Mutating a nanobody against a bacterial ubiquitin-like domain

This site poses a problem of mixed chemistry: helix and strand surfaces set nonpolar side chains beside charged ones, and a binder must cover the former without stranding the latter away from water. The target is a ubiquitin-like domain-containing protein from Eubacteriales. All structures and binding effects here are computed estimates, not measurements.

Target: MKKIIITIVKKSRDESEEIRCDIEVPTEVRTDTLTKDIVQTLEGYCKKPMKADGGTGLYLCRREKALEPEKTFAENEVRNGDIILITEN

Starting nanobody: EVQLVESGGGLVQAGESLRLSCAASGSIGDPKNYGWYRQPPGKQREGVAAITPVGVTFYAESVKGRFAISKANAKNTVYLQMNSLRPEDTAVYYCKVRTKGGIYWGQGTQVTVSS

Predicted starting complex, target first:
């Protein structure tokens, strides 16, 4: 399975704190599935719980665009080295 | 009930490699992630690597490029390949599996890296 490295970022509500880490992700998996896996795993690495429901999405900084959840990272044109923000409703 | 058994630890020289295995007894059910943690002497347990069912991997900055996590679903086994080992990698290494029903930990395996 083809993988790329991206930087995943989650900021606190007041933006005073952030979680930032590089992760390897498969490019041929739907974004909604990847989001659930990422959020669930980061919960174990950070002190604050995160939600993986319909109010959670991914934002691609380079393209200034939310990722379409039904598309893969490849279809969303995510590239190695991209910065992806976790967004919450 | 799931029990996790780590193996592959030992004493090695700096620069050498070890491969840790974590075998699950029984059915894991619906795993959410698999991970390796370590506890260096006199320090708190810290995360080393994690892998998700679809293959997303996380690594601590201190091990990137040297360690690789993998899984063999047919064998209910998670591996940690540790290359270019350093004395600061000395620790008890623990396997962890997160499921919807809870978190399971292994008993740990000692890794000691001498200079």

Numbering is sequential along each chain, not an antibody scheme. Each mutant is built on and compared with the incumbent, the best binder so far.

1. What verdict would you give K32R + G55D for binding the target? Prediction: favourable; binding goes up. Arg32 in CDR1 packs against target Gln40 as lysine did, and Asp55 in CDR2 keeps the backbone hydrogen bond to target Lys3. An acid may suit that positive neighbour, but the unchanged contacts do not explain the gain. This mutant becomes the incumbent.

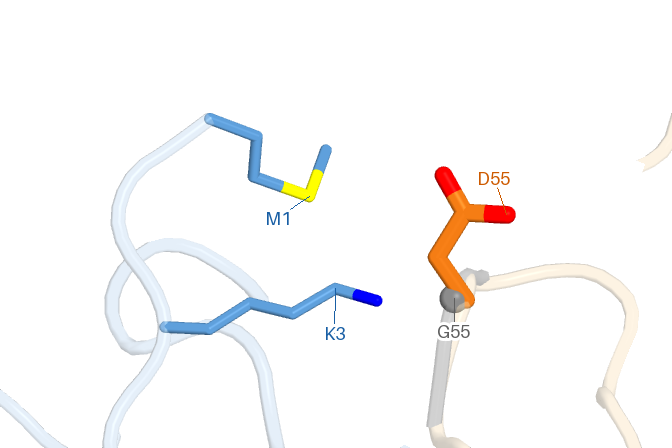
G55D beside target Met1 and Lys3, with the old side chain gray, the new orange and target residues blue. These views use one predicted model apiece and draw its polar contacts as dashes; some don't hold up in repeat predictions, and the text doesn't count them.

2. Should N33V + P53S go into the affinity-maturation round? Prediction: no; it seems to undermine binding severely. Valine cannot make Asn33's hydrogen bond to target Thr41 and only grazes the helix, while Arg32 leaves target Gln40. Ser53 in CDR2, like proline, merely brushes target Asp37.

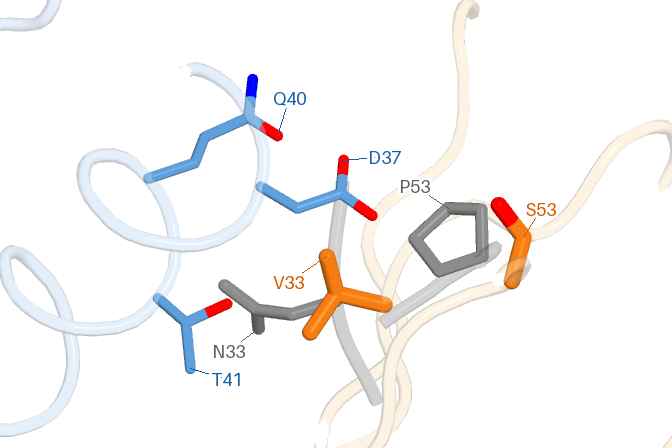
N33V + P53S with target Asp37, Gln40 and Thr41.

3. How does N33Y + T52N alter the interaction with the target? Prediction: it is greatly diminished. No reliable complex emerges. Asn33 and CDR2's Thr52 had hydrogen-bonded to target Thr41 and Asp37, and larger replacements may not fit against this helix.

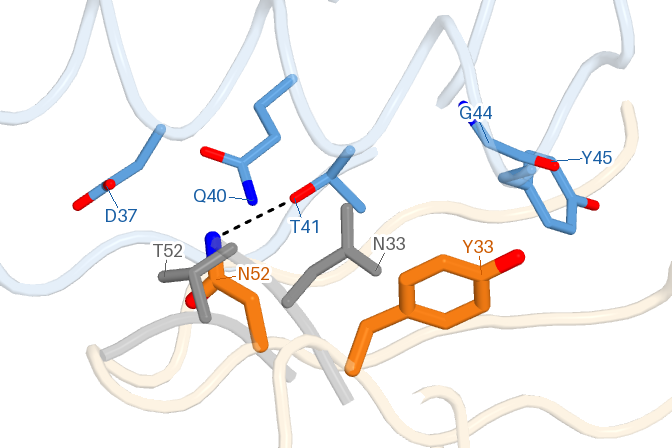
N33Y + T52N near target Asp37, Thr41 and Tyr45.

4. Does N33S + D55L lose affinity? Prediction: yes, a great deal. The shorter Ser33 scarcely reaches target Thr41, losing the hydrogen bond, while Leu55 keeps the backbone bond to target Lys3. Binder Phe58 gains target Ile38, but Arg32 loses its packing and Val54 its backbone bond to target Asp37.

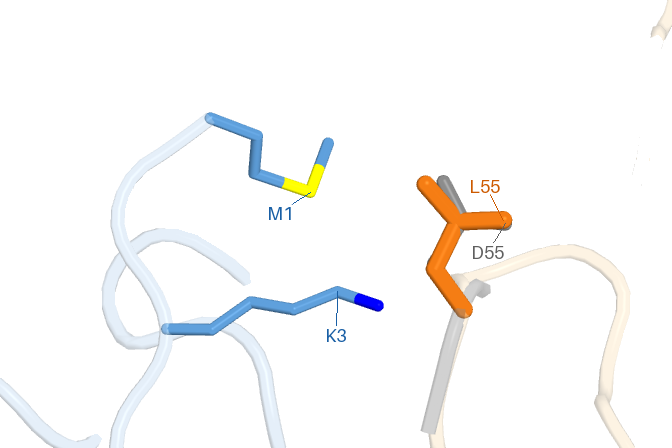
D55L beside target Met1 and Lys3.

5. Is binding tighter, looser or the same with D55A + R98H? Prediction: about the same. Ala55 retains the backbone bond to target Lys3, suggesting that the acid is dispensable. Position 98 in CDR3 has no steady contact either way. The incumbent stays.

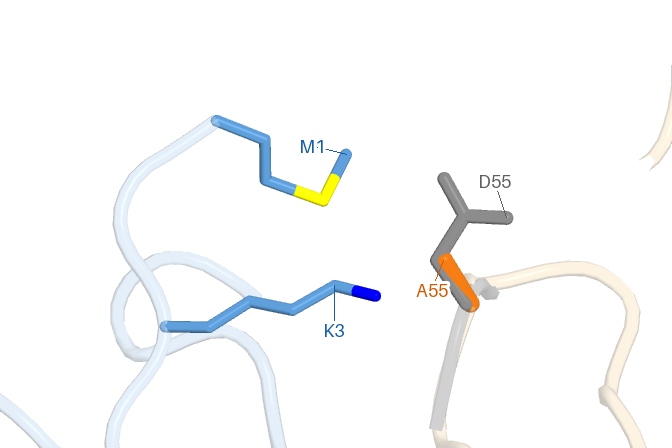
D55A beside target Met1 and Lys3.

6. If you introduce R32N + F58S, does binding go down? Prediction: yes, it drops steeply. The binder finds no convincing placement. Arg32 had rested on target Gln40, and CDR2's Phe58 on target Ile23, Thr41 and Leu42. Serine probably cannot cover that largely nonpolar patch.

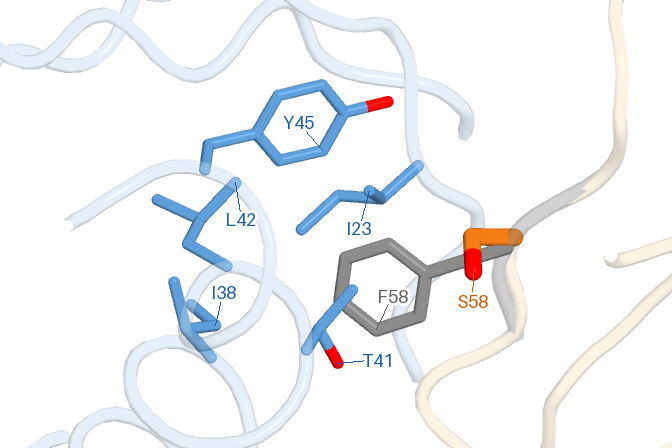
F58S with target Ile23, Thr41, Leu42 and Tyr45.

7. How would you rate V54I + T57A in CDR2? Prediction: very unfavourable; binding falls. The docking becomes uncertain. Val54 had fitted against target Val29, Thr33 and Asp37, where isoleucine may crowd. Alanine lacks the hydroxyl and bulk that Thr57 offered target Glu24.

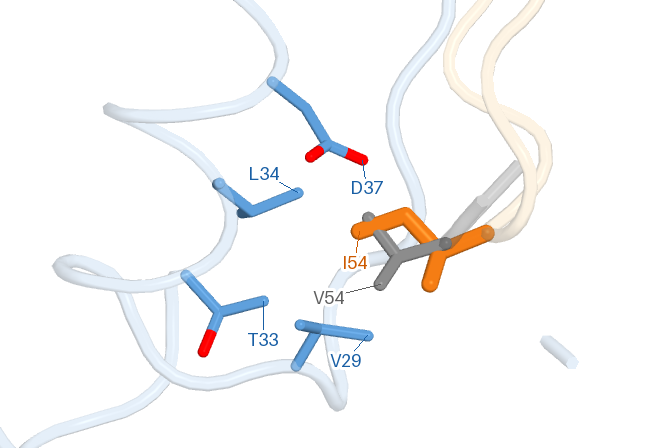
V54I among target Val29, Thr33, Leu34 and Asp37.

8. Does P53V + V56K belong in the maturation round? Prediction: no; it appears to weaken binding badly. No dependable pose remains. Pro53 had little contact, but CDR2's Val56 packed on target Val25, a nonpolar neighbour that plausibly disfavours a long, charged lysine.

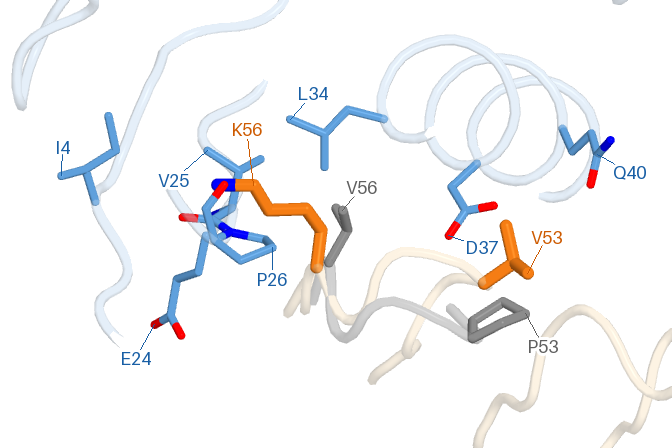
P53V + V56K laid onto the earlier design's pose, near target Val25, Leu34 and Asp37.

9. What does D55E + V56I do to the interaction? Prediction: it is sharply diminished. Each mutation adds just one carbon, yet the contacts with target Lys3 and Val25 give way to an unresolved complex. Space around binder position 56 may be tight, though Glu55 could also contribute.

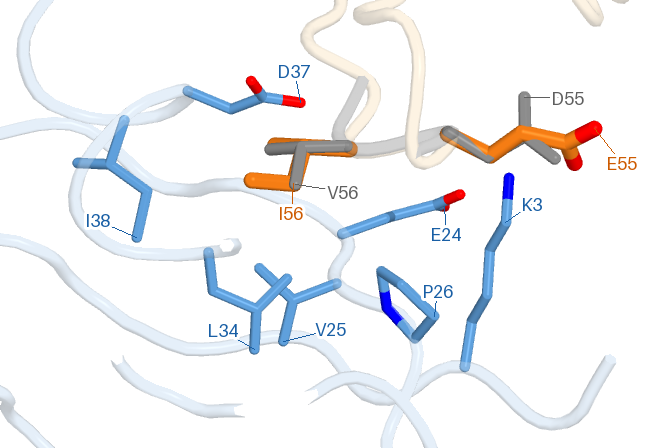
D55E + V56I near target Lys3, Val25 and Leu34.

10. Does R32F + V56L cost affinity? Prediction: yes, much is lost. The binder has no trustworthy position. Phe32 replaces a polar partner of target Gln40, and Leu56 enlarges the side chain facing target Val25, again hinting that hydrophobicity alone is insufficient there.

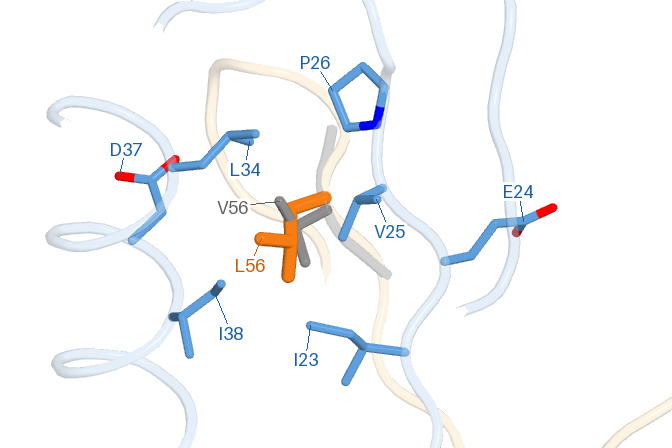
V56L among target Ile23, Val25, Leu34 and Ile38.

11. Tighter, looser or the same with A50H + V56R? Prediction: far looser. No clear binding mode survives. Ala50 in CDR2 had lain against target Tyr45, and Val56 against target Val25. Both replacements put polar bulk where small nonpolar groups sat, probably disrupting the fit.

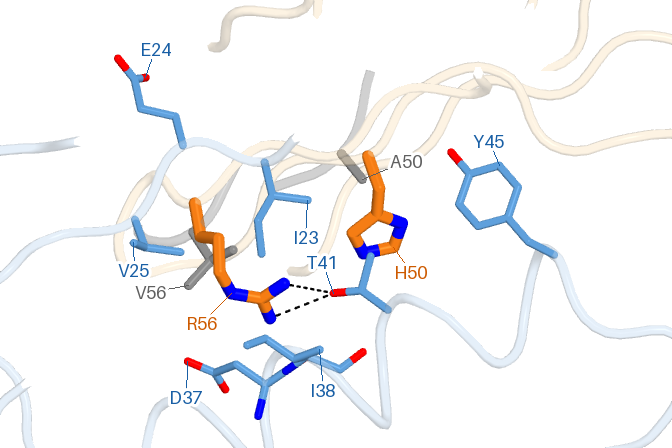
A50H + V56R near target Val25, Thr41 and Tyr45.

12. Does binding go down with A50L + T57R? Prediction: yes, markedly. Leu50 adds target Thr41 to its Tyr45 contact. Arg57 keeps the backbone pairing with target Glu24 and forms a salt bridge to it, but approaches the like-charged target Lys3. Asp55 trades its backbone bond to that lysine for a salt bridge, while Asn33 and Val54 lose their hydrogen bonds to the helix. The new contacts apparently fail to compensate.

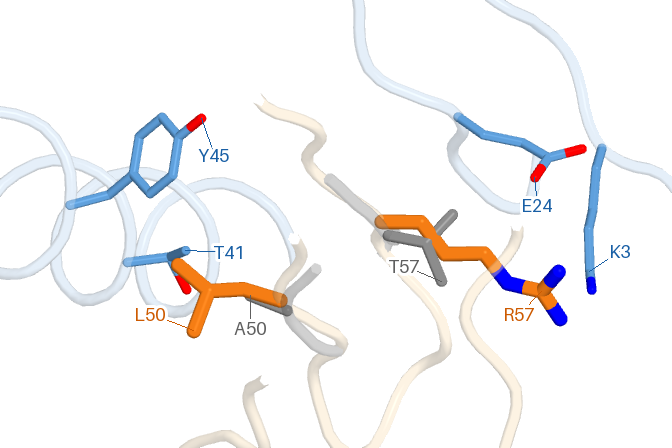
A50L + T57R with target Lys3, Glu24, Thr41 and Tyr45.

13. What is your verdict on R32H + A50M? Prediction: strongly unfavourable. The complex cannot be placed with confidence. Histidine may not reach target Gln40 as arginine did, and methionine, like the other large replacements for Ala50, may crowd target Tyr45.

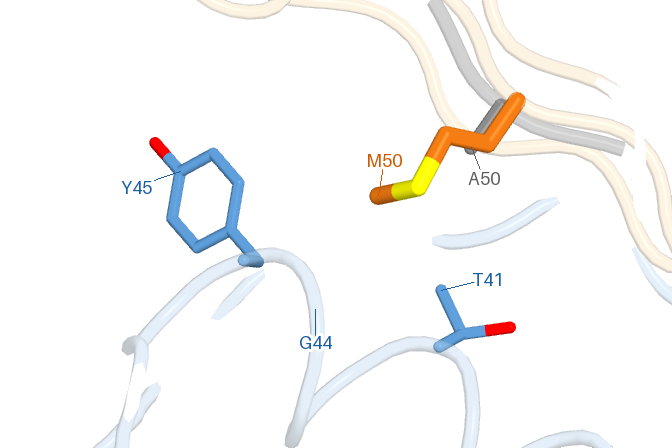
A50M beside target Thr41, Gly44 and Tyr45.

14. Should P53S + R98K advance to maturation? Prediction: no; binding seems much weaker. Ser53 still skims target Asp37, and Lys98 now brushes target Gln40. Yet Arg32, Asn33 and Val54 all lose contacts with the helix. Ser53 also featured in mutant 2, making it a suspect, although its own contacts explain little.

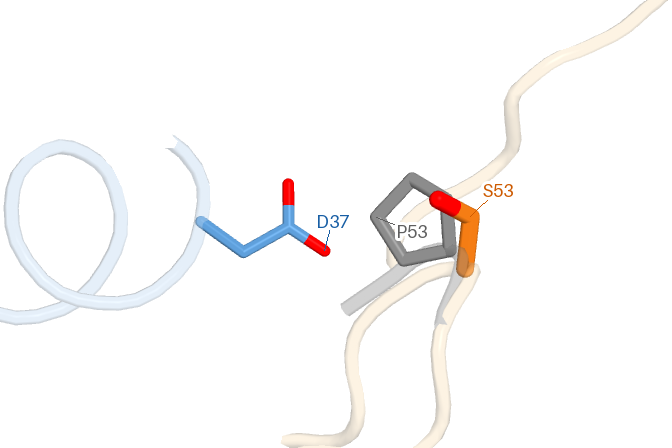
P53S beside target Asp37.

15. How does N33V + Y34R change the interaction? Prediction: it is enhanced. Val33 gives up the hydrogen bond to target Thr41 and packs on target Gln40 and Tyr45. Arg34 in CDR1 grazes that tyrosine, where Tyr34 had no steady contact. Val56 gains target Ile23 and Asp37, Thr57 bonds to target Lys3, and Phe58 loses target Leu42. The contrast with mutant 2 suggests that Val33's effect depends on its companion mutation. This is the new incumbent.

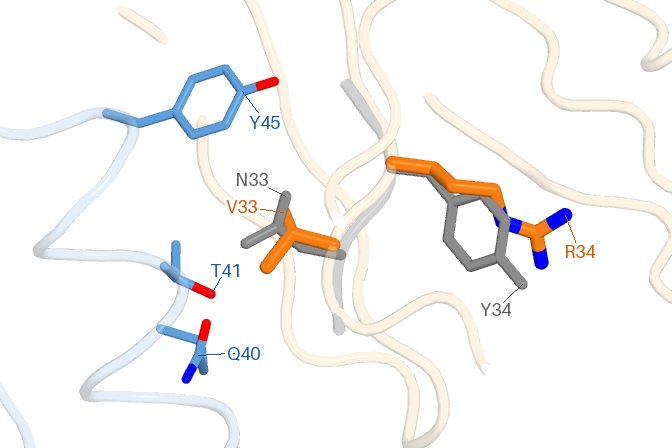
N33V + Y34R with target Gln40, Thr41 and Tyr45.

16. Does P53G + F58Y lose affinity? Prediction: no, affinity is roughly preserved. Gly53 stays at the fringe of target Asp37, so proline appears not to be essential. Tyr58 keeps the ring's packing on target Cys21, Ile23, Thr41 and Tyr45, losing only Cys46. The incumbent stays.

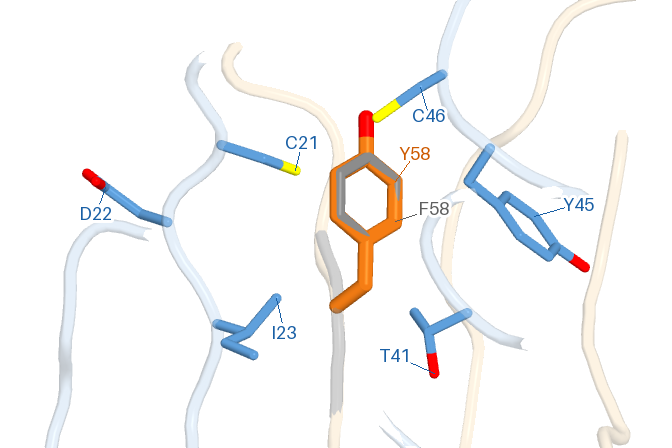
F58Y with target Cys21, Ile23, Thr41, Tyr45 and Cys46.

17. Is V33I + T57I tighter, looser or the same? Prediction: tighter. Ile33 adds target Thr41 to valine's contacts. Ile57 sheds threonine's hydrogen bonds to target Lys3 and Glu24, but keeps the backbone pairing with Glu24 and packs against it. Asp55 loses its bond to target Lys3, and Phe58 loses target Cys21. Added nonpolar packing plausibly outweighs these losses, and this mutant takes over as incumbent.

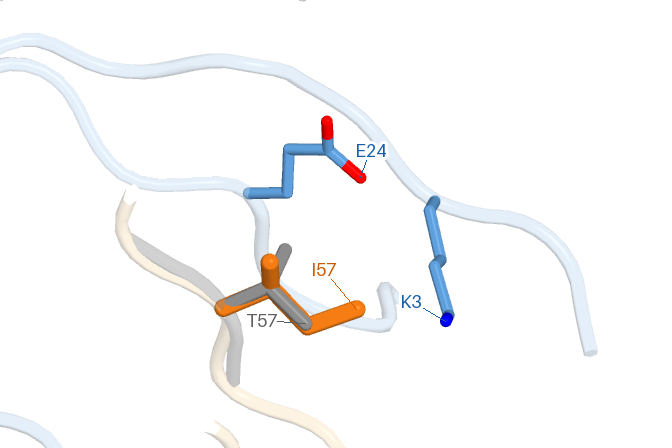
T57I beside target Lys3 and Glu24.

18. If you introduce T52R + I57Y, does binding go down? Prediction: yes, it plunges. No credible pose is found. Despite its complementary charge, arginine may be too long to replace Thr52's hydrogen bond to target Asp37. Tyrosine may disturb the backbone pairing with target Glu24.

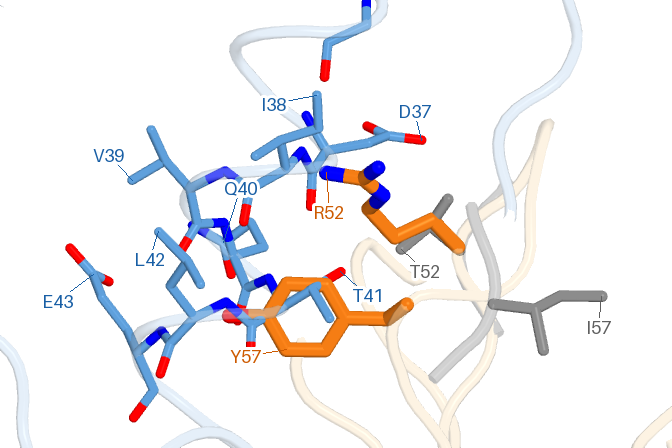
T52R + I57Y laid onto the earlier design's pose, near target Asp37, Ile38 and Thr41.

The best design is mutant 17, carrying K32R + N33I + Y34R + G55D + T57I. It has a confidently modelled interface and is predicted to bind far better than the starting nanobody.

Final nanobody: EVQLVESGGGLVQAGESLRLSCAASGSIGDPRIRGWYRQPPGKQREGVAAITPVDVIFYAESVKGRFAISKANAKNTVYLQMNSLRPEDTAVYYCKVRTKGGIYWGQGTQVTVSS

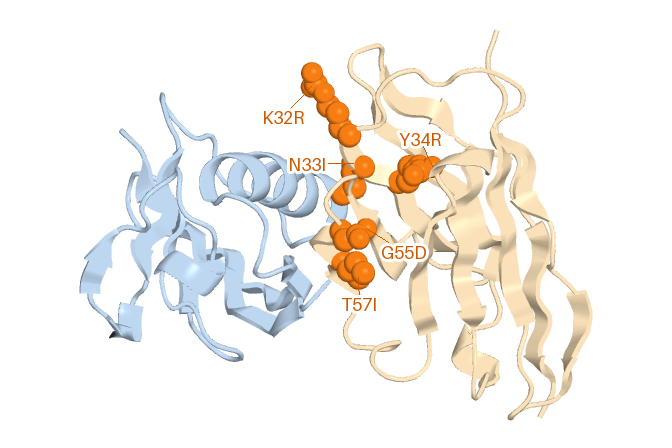
The final complex, target pale blue and binder pale orange, with side chains that differ from the start as orange spheres.

Because mutations came in pairs, preferences at single positions are inferences. Against the target's helix, the predictions favour Arg32 on Gln40, a branched nonpolar Ile33 (accompanied by Arg34) on Gln40, Thr41 and Tyr45, a small Ala50 on Tyr45, and Thr52 and Val54 hydrogen-bonding to Asp37. Binder Val56 nestles among target Ile23, Val25, Leu34 and Ile38, and position 58 suits an aromatic ring over target Thr41 and Tyr45. Along the target's strand, they favour Ile57 pairing backbones with Glu24. From the framework, Lys64 forms a salt bridge with target Asp22, and Tyr37 bonds to the backbone of target Gly44.

The predictions argue against enlarging binder positions 50, 52, 54 or 56, against serine at 53 or 58, and against alanine, arginine or tyrosine at 57. Overall, they favour compact, closely fitting side chains over extra bulk or added salt bridges.